# Design review: a minibinder against a Spirosomataceae helix-turn-helix protein

Target, a helix-turn-helix protein from Spirosomataceae, possibly a single domain of it: MKSKKDLIVDAQPVKEKSVIKLIVEGEEGSLWGRVEYENNLIVDEADSIEQLQKQMRQLLSDFHDLDSKSYEFVIEFDLTAFFIEFDFLKMTKIAELSGLNGSLVRQYATGKKHPSAKQAEKIENAVKQLAQQLSNVHIYAR

Starting binder, 90 residues: NIKEDLEELVSKIPGLSASISKLMVRALETTVEIFAEELGISEEEVTEAIKKAITALAIKEIMKLFSKKGSFVPVDLKAMKEIVEEALNN

Modelled complex:
Amino acid sequence: MKSKKDLIVDAQPVKEKSVIKLIVEGEEGSLWGRVEYENNLIVDEADSIEQLQKQMRQLLSDFHDLDSKSYEFVIEFDLTAFFIEFDFLKMTKIAELSGLNGSLVRQYATGKKHPSAKQAEKIENAVKQLAQQLSNVHIYAR
Amino acid sequence: NIKEDLEELVSKIPGLSASISKLMVRALETTVEIFAEELGISEEEVTEAIKKAITALAIKEIMKLFSKKGSFVPVDLKAMKEIVEEALNN
């Protein structure tokens, strides 16, 4: 009797991972994360995105028995959180690339003002443009 | 402002540590944002409904919305939305 298992052994199924949205917001130098899962809201606070993700994975395991290997986070930042996580970026350079005033971008970074959708898009596009520029860099050893 | 209102509300719940109170205020702020968008009303209107709904509850019932296993736990958004919608209809 021929096993159907022998006929499909080399055809690996596409690995399925669910995606969980992790929204990250900055306040007073801290990162606040939130996840909605099965009608439950989980929030926590951390100093870095790495630590926040570890804490959220633990909470999802503790309260929903969710295996951390079964999903990946899709992370969305507000601008305050973005500049806390990427504190090595010069705000004045990001403002210049975005066509925005540096003082205004600083107000977004501190949470004193919140950008419109159009202003957020300009900043996101500038960040993506910067990433492309960096990918083209070659460092010459002298 | 909304955060100050929620801080005052949480401050009336006895026996909470400062760290739990901070997490609970943040969870409520986030809930206000979610419900304002879902219900198509202002964050201020949602905040007033939450204050009304929670003020009417015994402490044990309040903790069911937040607490499991003796640590800070998820907000039950379905249960919370039900009491908020009732508060808005009164």
């Amino acid at each position: 009797m021929k096993s159907k298992k022998d006929l499909i052994v080399d055809a690996q199924p596409v690995k399925e991972k669910s995606v969980i949205k992790l929204i990250v917001e900055g306040e007073e130098g801290s990162l606040w994360g939130r996840v909605e899962y099965e009608n439950n809201l989980i929030v926590d606070e951390a100093d870095s995105i790495e630590q926040l993700q570890k804490q959220m994975r633990q909470l999802l395991s503790d309260f929903h028995d969710l295996d951390s290997k079964s999903y990946e986070f899709v992370i969305e930042f507000d601008l305050t959180a973005f500049f806390i996580e990427f504190d090595f970026l010069k705000m004045t350079k990001i403002a210049e690339l975005s066509g925005l005033n540096g003082s205004l971008v600083r107000q977004y970074a501190t949470g004193k003002k919140h950008p419109s959708a159009k202003q957020a898009e300009k900043i996101e596009n500038a960040v993506k443009q910067l990433a492309q520029q960096l990918s083209n860099v070659h460092i010459y050893a002298r | 402002n909304i955060k100050e209102d929620l801080e005052e509300l949480v401050s009336k719940i006895p026996g909470l540590s400062a760290s739990i109170s901070k997490l609970m205020v943040r969870a409520l702020e986030t809930t206000v944002e979610i419900f304002a968008e879902e219900l198509g009303i202002s964050e201020e209107e949602v905040t007033e409904a939450i204050k009304k709904a929670i003020t009417a509850l015994a402490i044990k019932e309040i903790m069911k919305l937040f607490s499991k296993k003796g640590s800070f736990v998820p907000v039950d958004l379905k249960a919370m939305k039900e009491i908020v919608e009732e508060a808005l209809n009164n």

The site centers on the target's strands, where W32, L41 and V43 offer nonpolar surface among R34 and the acidic E25, E27, E36 and E45. The target's N39 lies in a loop and its F63 in a helix. The binder lays helix 2 across the strands, while its strand 2 and the start of helix 5 form backbone hydrogen bonds with the target's L41 and N39.

Every structure here, and every gain, loss or tie, is a computational estimate rather than a measurement. Each candidate is built on and compared with the baseline, the best design so far. Mutations are always in the binder.

## Helix 2 and the start of helix 5

Status of R26→G, T31→S and E33→F: predicted affinity falls far below the baseline. The model cannot place this candidate reliably, so only the old contacts are informative. R26 forms salt bridges with the target's E25 and E27 and lies against its W32, E33 pairs with the target's R34, and T31 grazes its L41. Glycine offers no side chain and favors helices poorly, making it a plausible contributor.

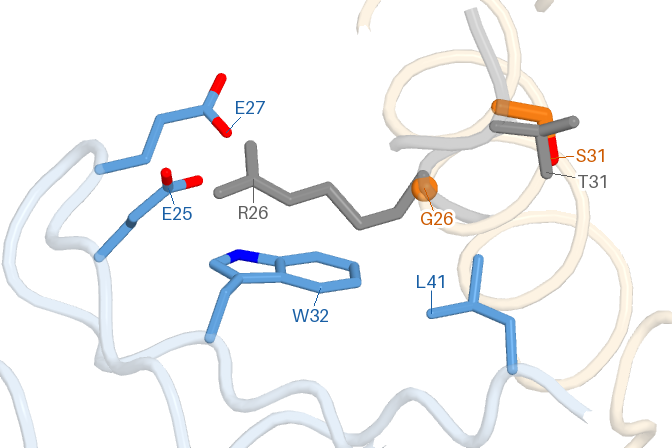
R26→G and T31→S near the target's E25, E27, W32 and L41, with old side chains gray, new ones orange and target residues blue. Only one of the repeated predictions is pictured each time, with dashes for its possible hydrogen bonds; some don't hold up in repeat predictions, and the text doesn't count them.

When it comes to K22→H, K69→Y and L77→V, predicted binding gets much worse, again without a dependable pose. In the baseline, K22 touches the target's W32 and pairs with its E45, K69 hydrogen-bonds to the backbone of its D62, and L77 nestles among its E36, N39 and L41. Histidine is mostly uncharged and valine is shorter than leucine, so both could weaken existing contacts.

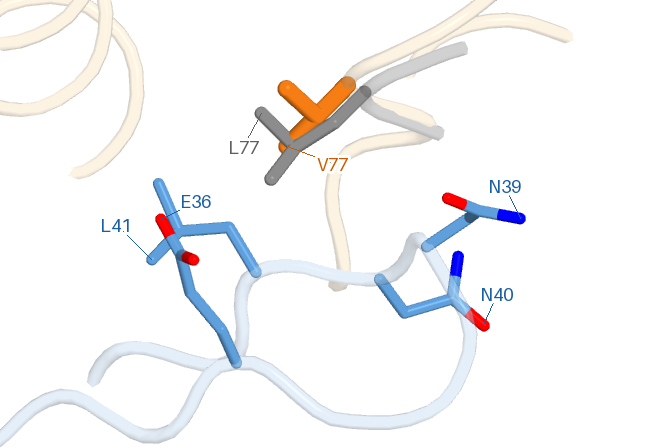
L77→V beside the target's E36, N39, N40 and L41.

As a result of L23→W, R26→Q and L77→V, much of the predicted affinity is lost, and the binding mode is unresolved. Tryptophan adds bulk where L23 meets the target's W32, while glutamine removes the charge behind R26's salt bridges. Valine at 77 recurs, but its companions prevent a verdict on it alone.

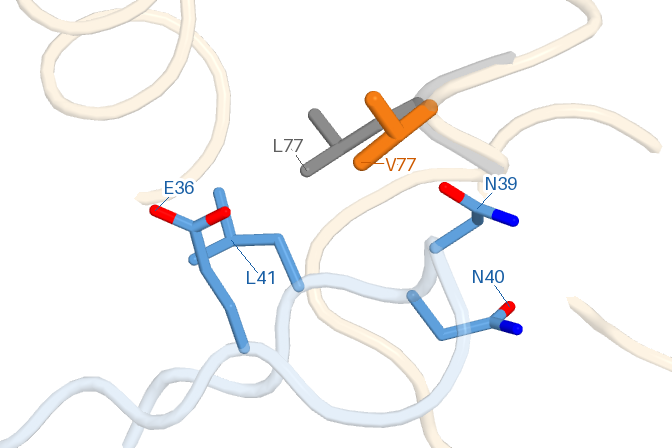
L77→V laid onto the baseline's pose, with the target's E36, N39, N40 and L41.

Status of K22→T, D76→E and L77→F: predicted affinity drops sharply, with no trustworthy pose. Threonine cannot keep K22's salt bridge to the target's E45, and a rigid ring may fit poorly in L77's place. D76, in strand 2, only brushes the target's N39 and N40.

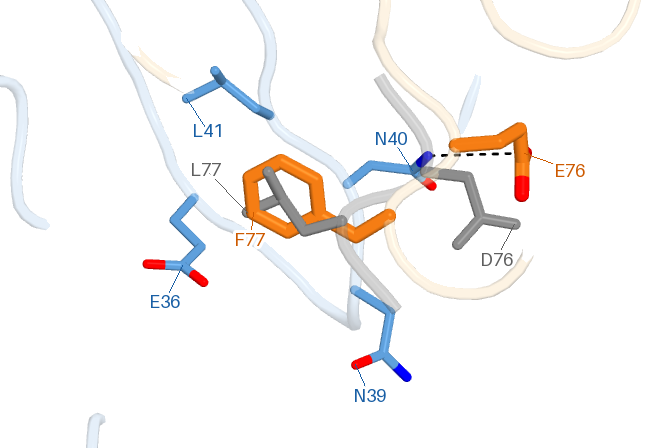
L77→F and D76→E near the target's E36, N39, N40 and L41.

With R26→Y, T30→S and A58→K, predicted binding gets better. Y26 gives up arginine's salt bridges but hydrogen-bonds to the target's E25 and spreads over its W32, R34 and V43. A ring with a polar tip seems suited to this mixed surface. S30 loses threonine's contact with the target's L41 and gains a hydrogen bond to its R34. Loop position 58 makes no lasting contact. The credit cannot be divided, and all three mutations enter the baseline.

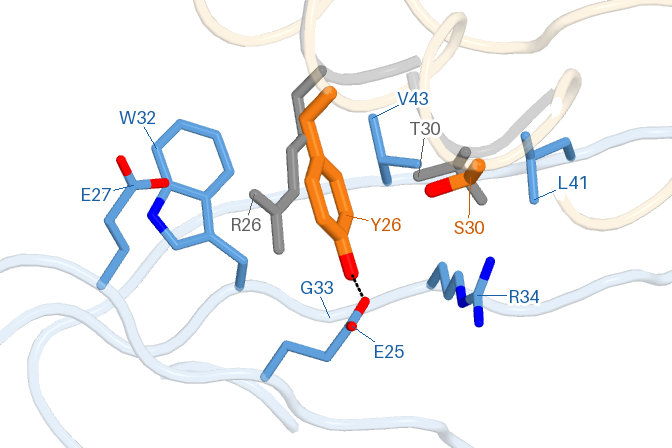
R26→Y and T30→S with the target's E25, E27, W32, R34, L41 and V43.

## The face of helix 2 and the loop at 71

As a result of L23→Y, I34→N and K78→R, predicted affinity declines steeply. Y23 reaches the target's W32 and E45 and hydrogen-bonds to its D44, but loses leucine's contact with its V43. N34 exchanges isoleucine's packing against the target's E36 and L41 for a hydrogen bond to that E36. In helix 5, R78 scarcely meets the target's N39, which K78 rests against. The new polar bonds apparently fail to repay the lost packing.

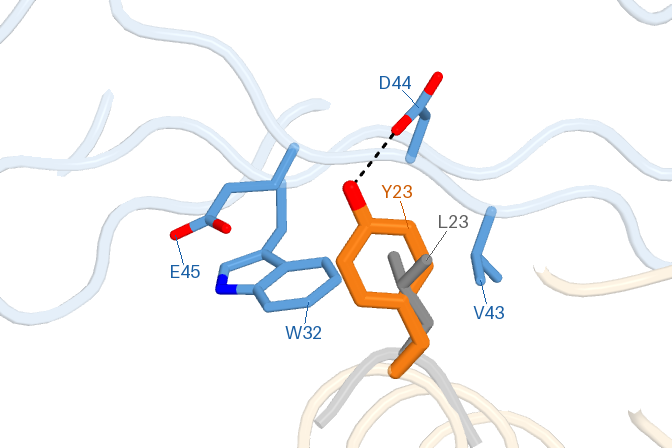
L23→Y among the target's W32, V43, D44 and E45.

Status of K3→A, S30→D and S71→E: predicted affinity is greatly diminished, and no reliable pose emerges. Alanine removes helix 1's salt bridge to the target's E27. Aspartate might seem a natural partner for the target's R34, but the target's E25 and E36 could repel it. Glutamate at 71 puts further negative charge where serine touches the target's F63.

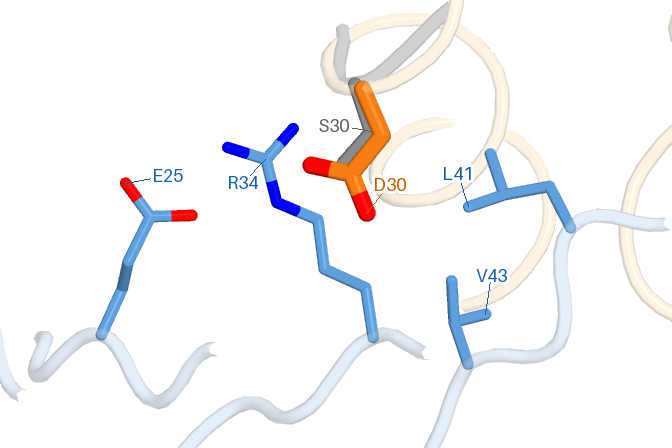
S30→D laid onto the baseline's pose, with the target's E25, R34, L41 and V43.

When it comes to L23→A, Y26→V and E33→Q, modelled binding gets far worse, and the placement is uncertain. The first two mutations shrink side chains that together cover the target's W32, V43 and D44, and valine cannot hydrogen-bond to its E25. Glutamine relieves a like-charge approach to that E25 but forfeits the salt bridge with the target's R34.

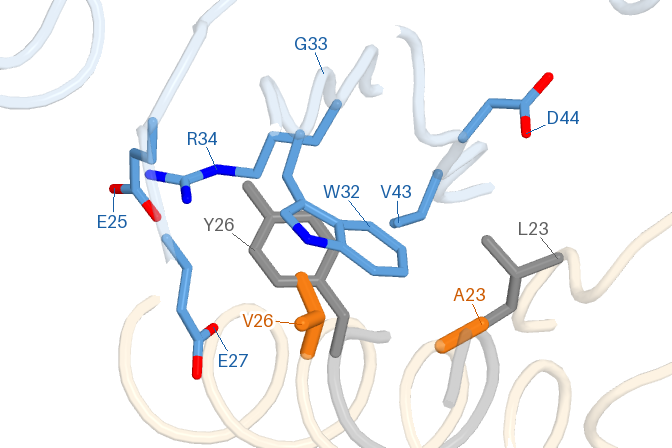
Y26→V and L23→A with the target's E25, W32, R34, V43 and D44.

As a result of A27→W, S30→E and S71→V, predicted affinity suffers a large loss, with no convincing pose. A27 sits directly against the target's V43, probably leaving little room for tryptophan. Position 30 again takes an acid in place of the serine bonded to the target's R34, and position 71 loses its hydroxyl.

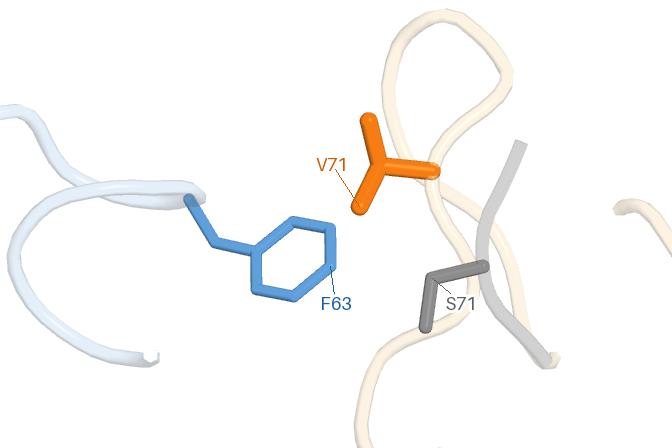
S71→V laid onto the baseline's pose, next to the target's F63.

## Strand 2 and its helical neighbors

Status of I54→L, K60→E and P74→I: predicted affinity improves on the baseline. P74 contacts the target's F63, whereas I74 also reaches its N40 and I42. Isoleucine suits a strand better than proline and supplies more nonpolar surface, a likely explanation. Elsewhere, Y26 gains a hydrogen bond to the target's R34, and K22 pairs with its E28. Positions 54 and 60, in helices 3 and 4, have no persistent target contact, though they could act indirectly. All three mutations carry forward.

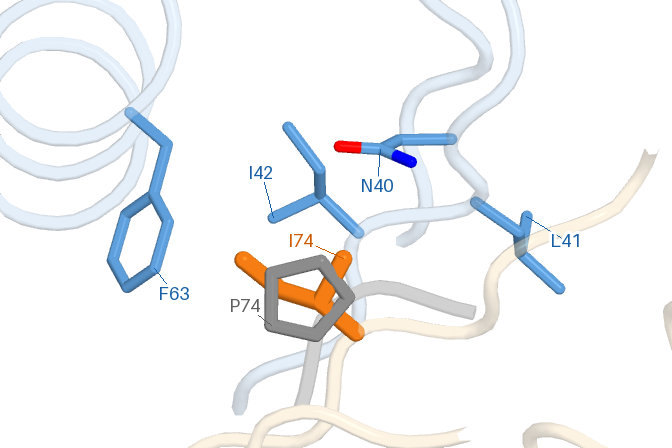
P74→I with the target's N40, L41, I42 and F63.

When it comes to L23→P, V75→A and L77→R, predicted binding is much weaker. P23 keeps the target's W32, loses its D44 and may distort helix 2. A75 and R77 preserve their backbone hydrogen bonds, and R77 adds a salt bridge to the target's E36. However, both side chains lose contact with the target's L41, suggesting that backbone pairing needs nonpolar cover alongside it.

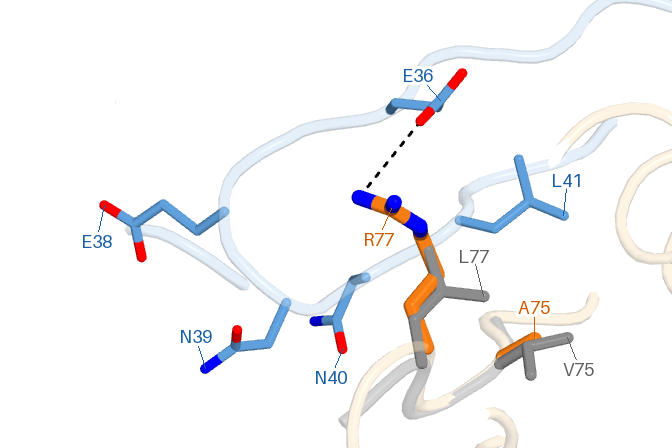
L77→R and V75→A near the target's E36, N39, N40 and L41.

As a result of Y26→K, V73→I and K78→E, predicted affinity is lost. K26 pairs with the target's E27 and still touches its W32, but gives up tyrosine's contacts with its E25, R34 and V43. I73 retains the backbone bond to the target's V43, and E78 adds a hydrogen bond to its N39. The missing tyrosine is the likeliest cause.

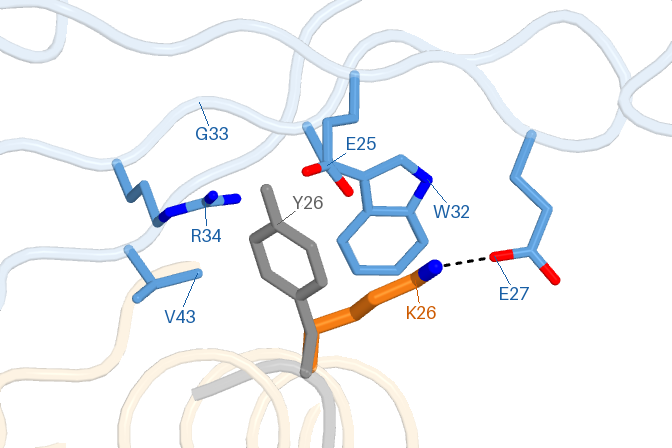
Y26→K with the target's E25, E27, W32, R34 and V43.

Status of A27→M, T31→Y and S71→H: predicted affinity lies far below the baseline. M27 and Y31 both settle against the target's L41, yet V75 loses its own contact there, and L23 and K78 also lose contacts. H71 cannot hold serine's hydrogen bond to the target's D44. The added bulk may be displacing the binder.

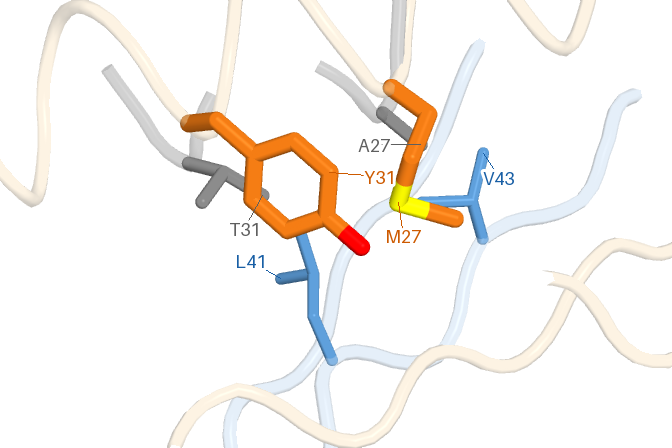
A27→M and T31→Y over the target's L41 and V43.

With E33→L, L77→I and K78→R, predicted binding stays about where it is. L33 drops the salt bridge to the target's R34. I77 keeps the backbone bond to the target's N39 and the packing against its N40 and L41, while R78 adds a hydrogen bond to that N39. The salt bridge may be dispensable, or the changes may cancel. The baseline stands.

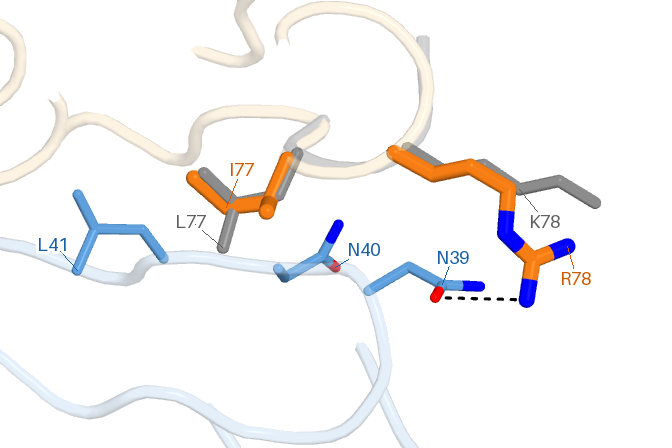
L77→I and K78→R beside the target's N39, N40 and L41.

As a result of L23→Y, S30→Y and L77→T, computed affinity goes down. Y23 trades the target's D44 for its E45. Y30 reaches the target's L41 and hydrogen-bonds to its E36, but the binder's Y26, E33 and I34 each lose a contact, suggesting crowding. T77 adds a hydrogen bond to the backbone of the target's N39 and still touches its L41, but no longer its N40.

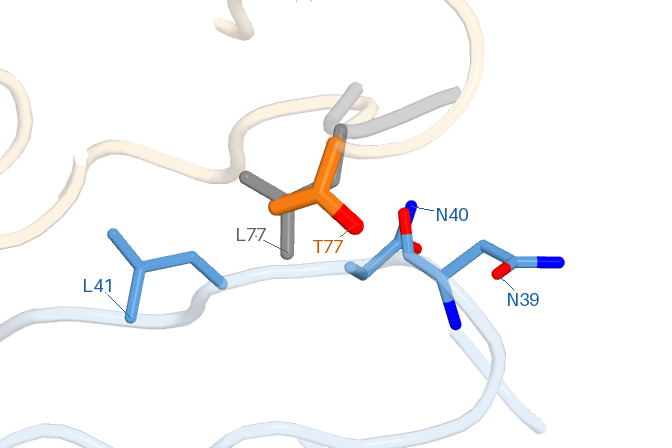
L77→T beside the target's N39, N40 and L41.

## Helix 2 and the strands near the target's F63

Status of I20→Q, L23→M and S67→Y: predicted affinity rises above the baseline. L23 touches the target's W32 and D44, and M23 extends this to its V43 and E45, perhaps because an unbranched, flexible chain follows the surface well. In strand 1, Y67 rests against the target's F63, which serine only skims. Position 20 remains without steady contact. The gain comes despite losing K3's salt bridge to the target's E27, and all three mutations are adopted.

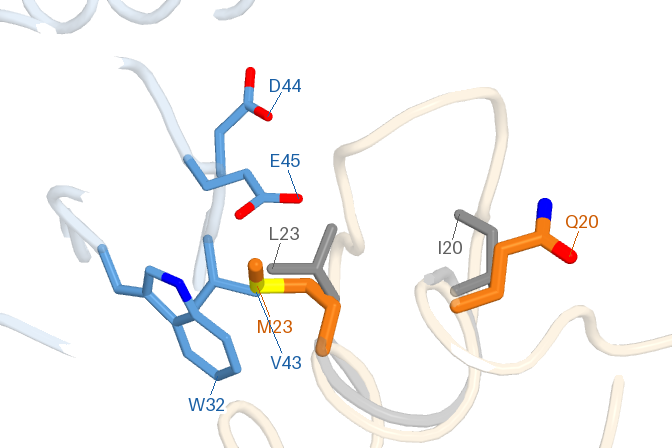
L23→M and I20→Q with the target's W32, V43, D44 and E45.

When it comes to E33→W, I34→R and V73→F, predicted binding gets worse. W33 lies against the target's E25 and R34 in place of the salt bridge. The binder's new R34 pairs with the target's E36 but leaves its L41. F73 still touches the target's V43 but loses the backbone bond to it, and Y67 slips off the target's F63. Weaker strand pairing and lost nonpolar cover could both contribute.

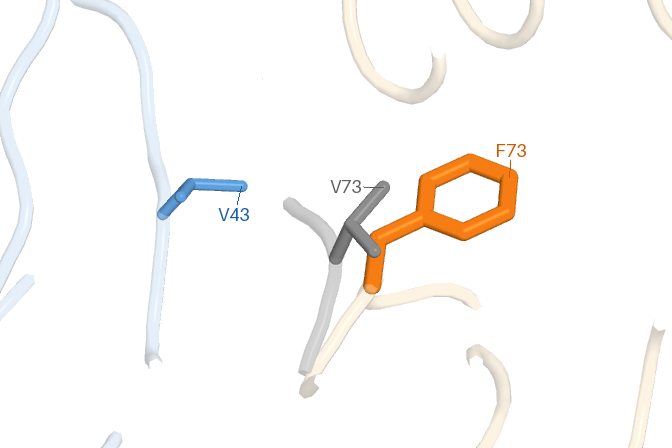
V73→F next to the target's V43.

As a result of M23→L, S30→T and I74→F, predicted affinity decreases. Leucine relinquishes the target's V43 and E45, T30 swaps the hydrogen bond to its R34 for packing against that residue and its L41, and F74 no longer reaches its I42. The binder's I34, Y67 and S71 also lose contacts. This supports the baseline's three residues as a set without ranking them.

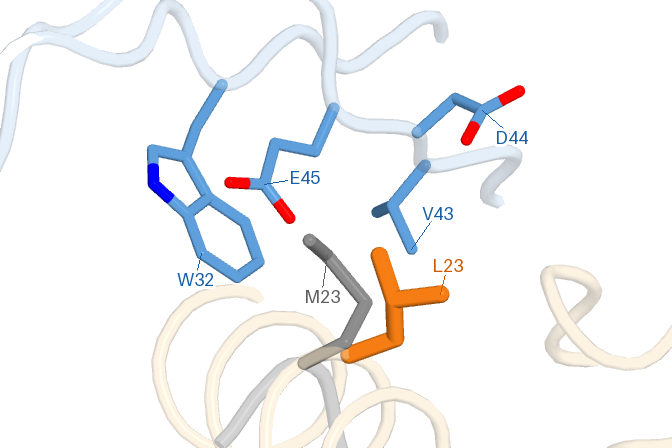
M23→L among the target's W32, V43, D44 and E45.

## The assembled interface

The best design combines R26→Y, T30→S, A58→K, I54→L, K60→E, P74→I, I20→Q, L23→M and S67→Y. Its modelled interface is confident, and its predicted binding is far better than the starting binder's.

Final binder: NIKEDLEELVSKIPGLSASQSKMMVYALESTVEIFAEELGISEEEVTEAIKKALTALKIEEIMKLFYKKGSFVIVDLKAMKEIVEEALNN

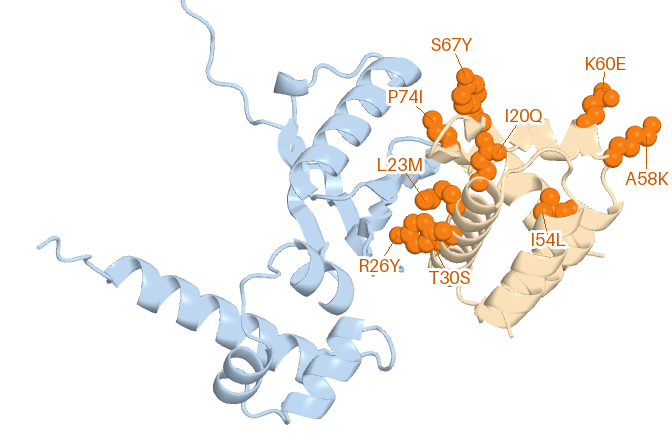
The final complex, with the target pale blue, the binder pale orange and side chains that differ from the start as orange spheres.

## What this target wants

Because mutations always come in groups, individual preferences are inferences. On helix 2, the predictions favor flexible methionine at 23 and tyrosine at 26, covering the target's W32 and V43 while the tyrosine hydroxyl reaches its E25. They favor small residues at 27 and 30, with serine bonding to the target's R34, and nonpolar isoleucine at 34 against its L41.

Along the paired strand, they favor intact backbone bonds from binder positions 73, 75 and 77 to the target's V43, L41 and N39. Valine suits 73 and 75, and leucine or possibly isoleucine suits 77. Y67, F72 and I74 gather around the target's F63, while S71 hydrogen-bonds to its D44.

The predictions discourage bulk at 27, 30 and 31, acids at 30, glycine or proline in the contact face of helix 2, and large rings at 73 and 74. Although the site is acidic, candidates that trade nonpolar coverage for a new salt bridge fare worse, so preserve the packing over the target's W32, L41 and V43 first.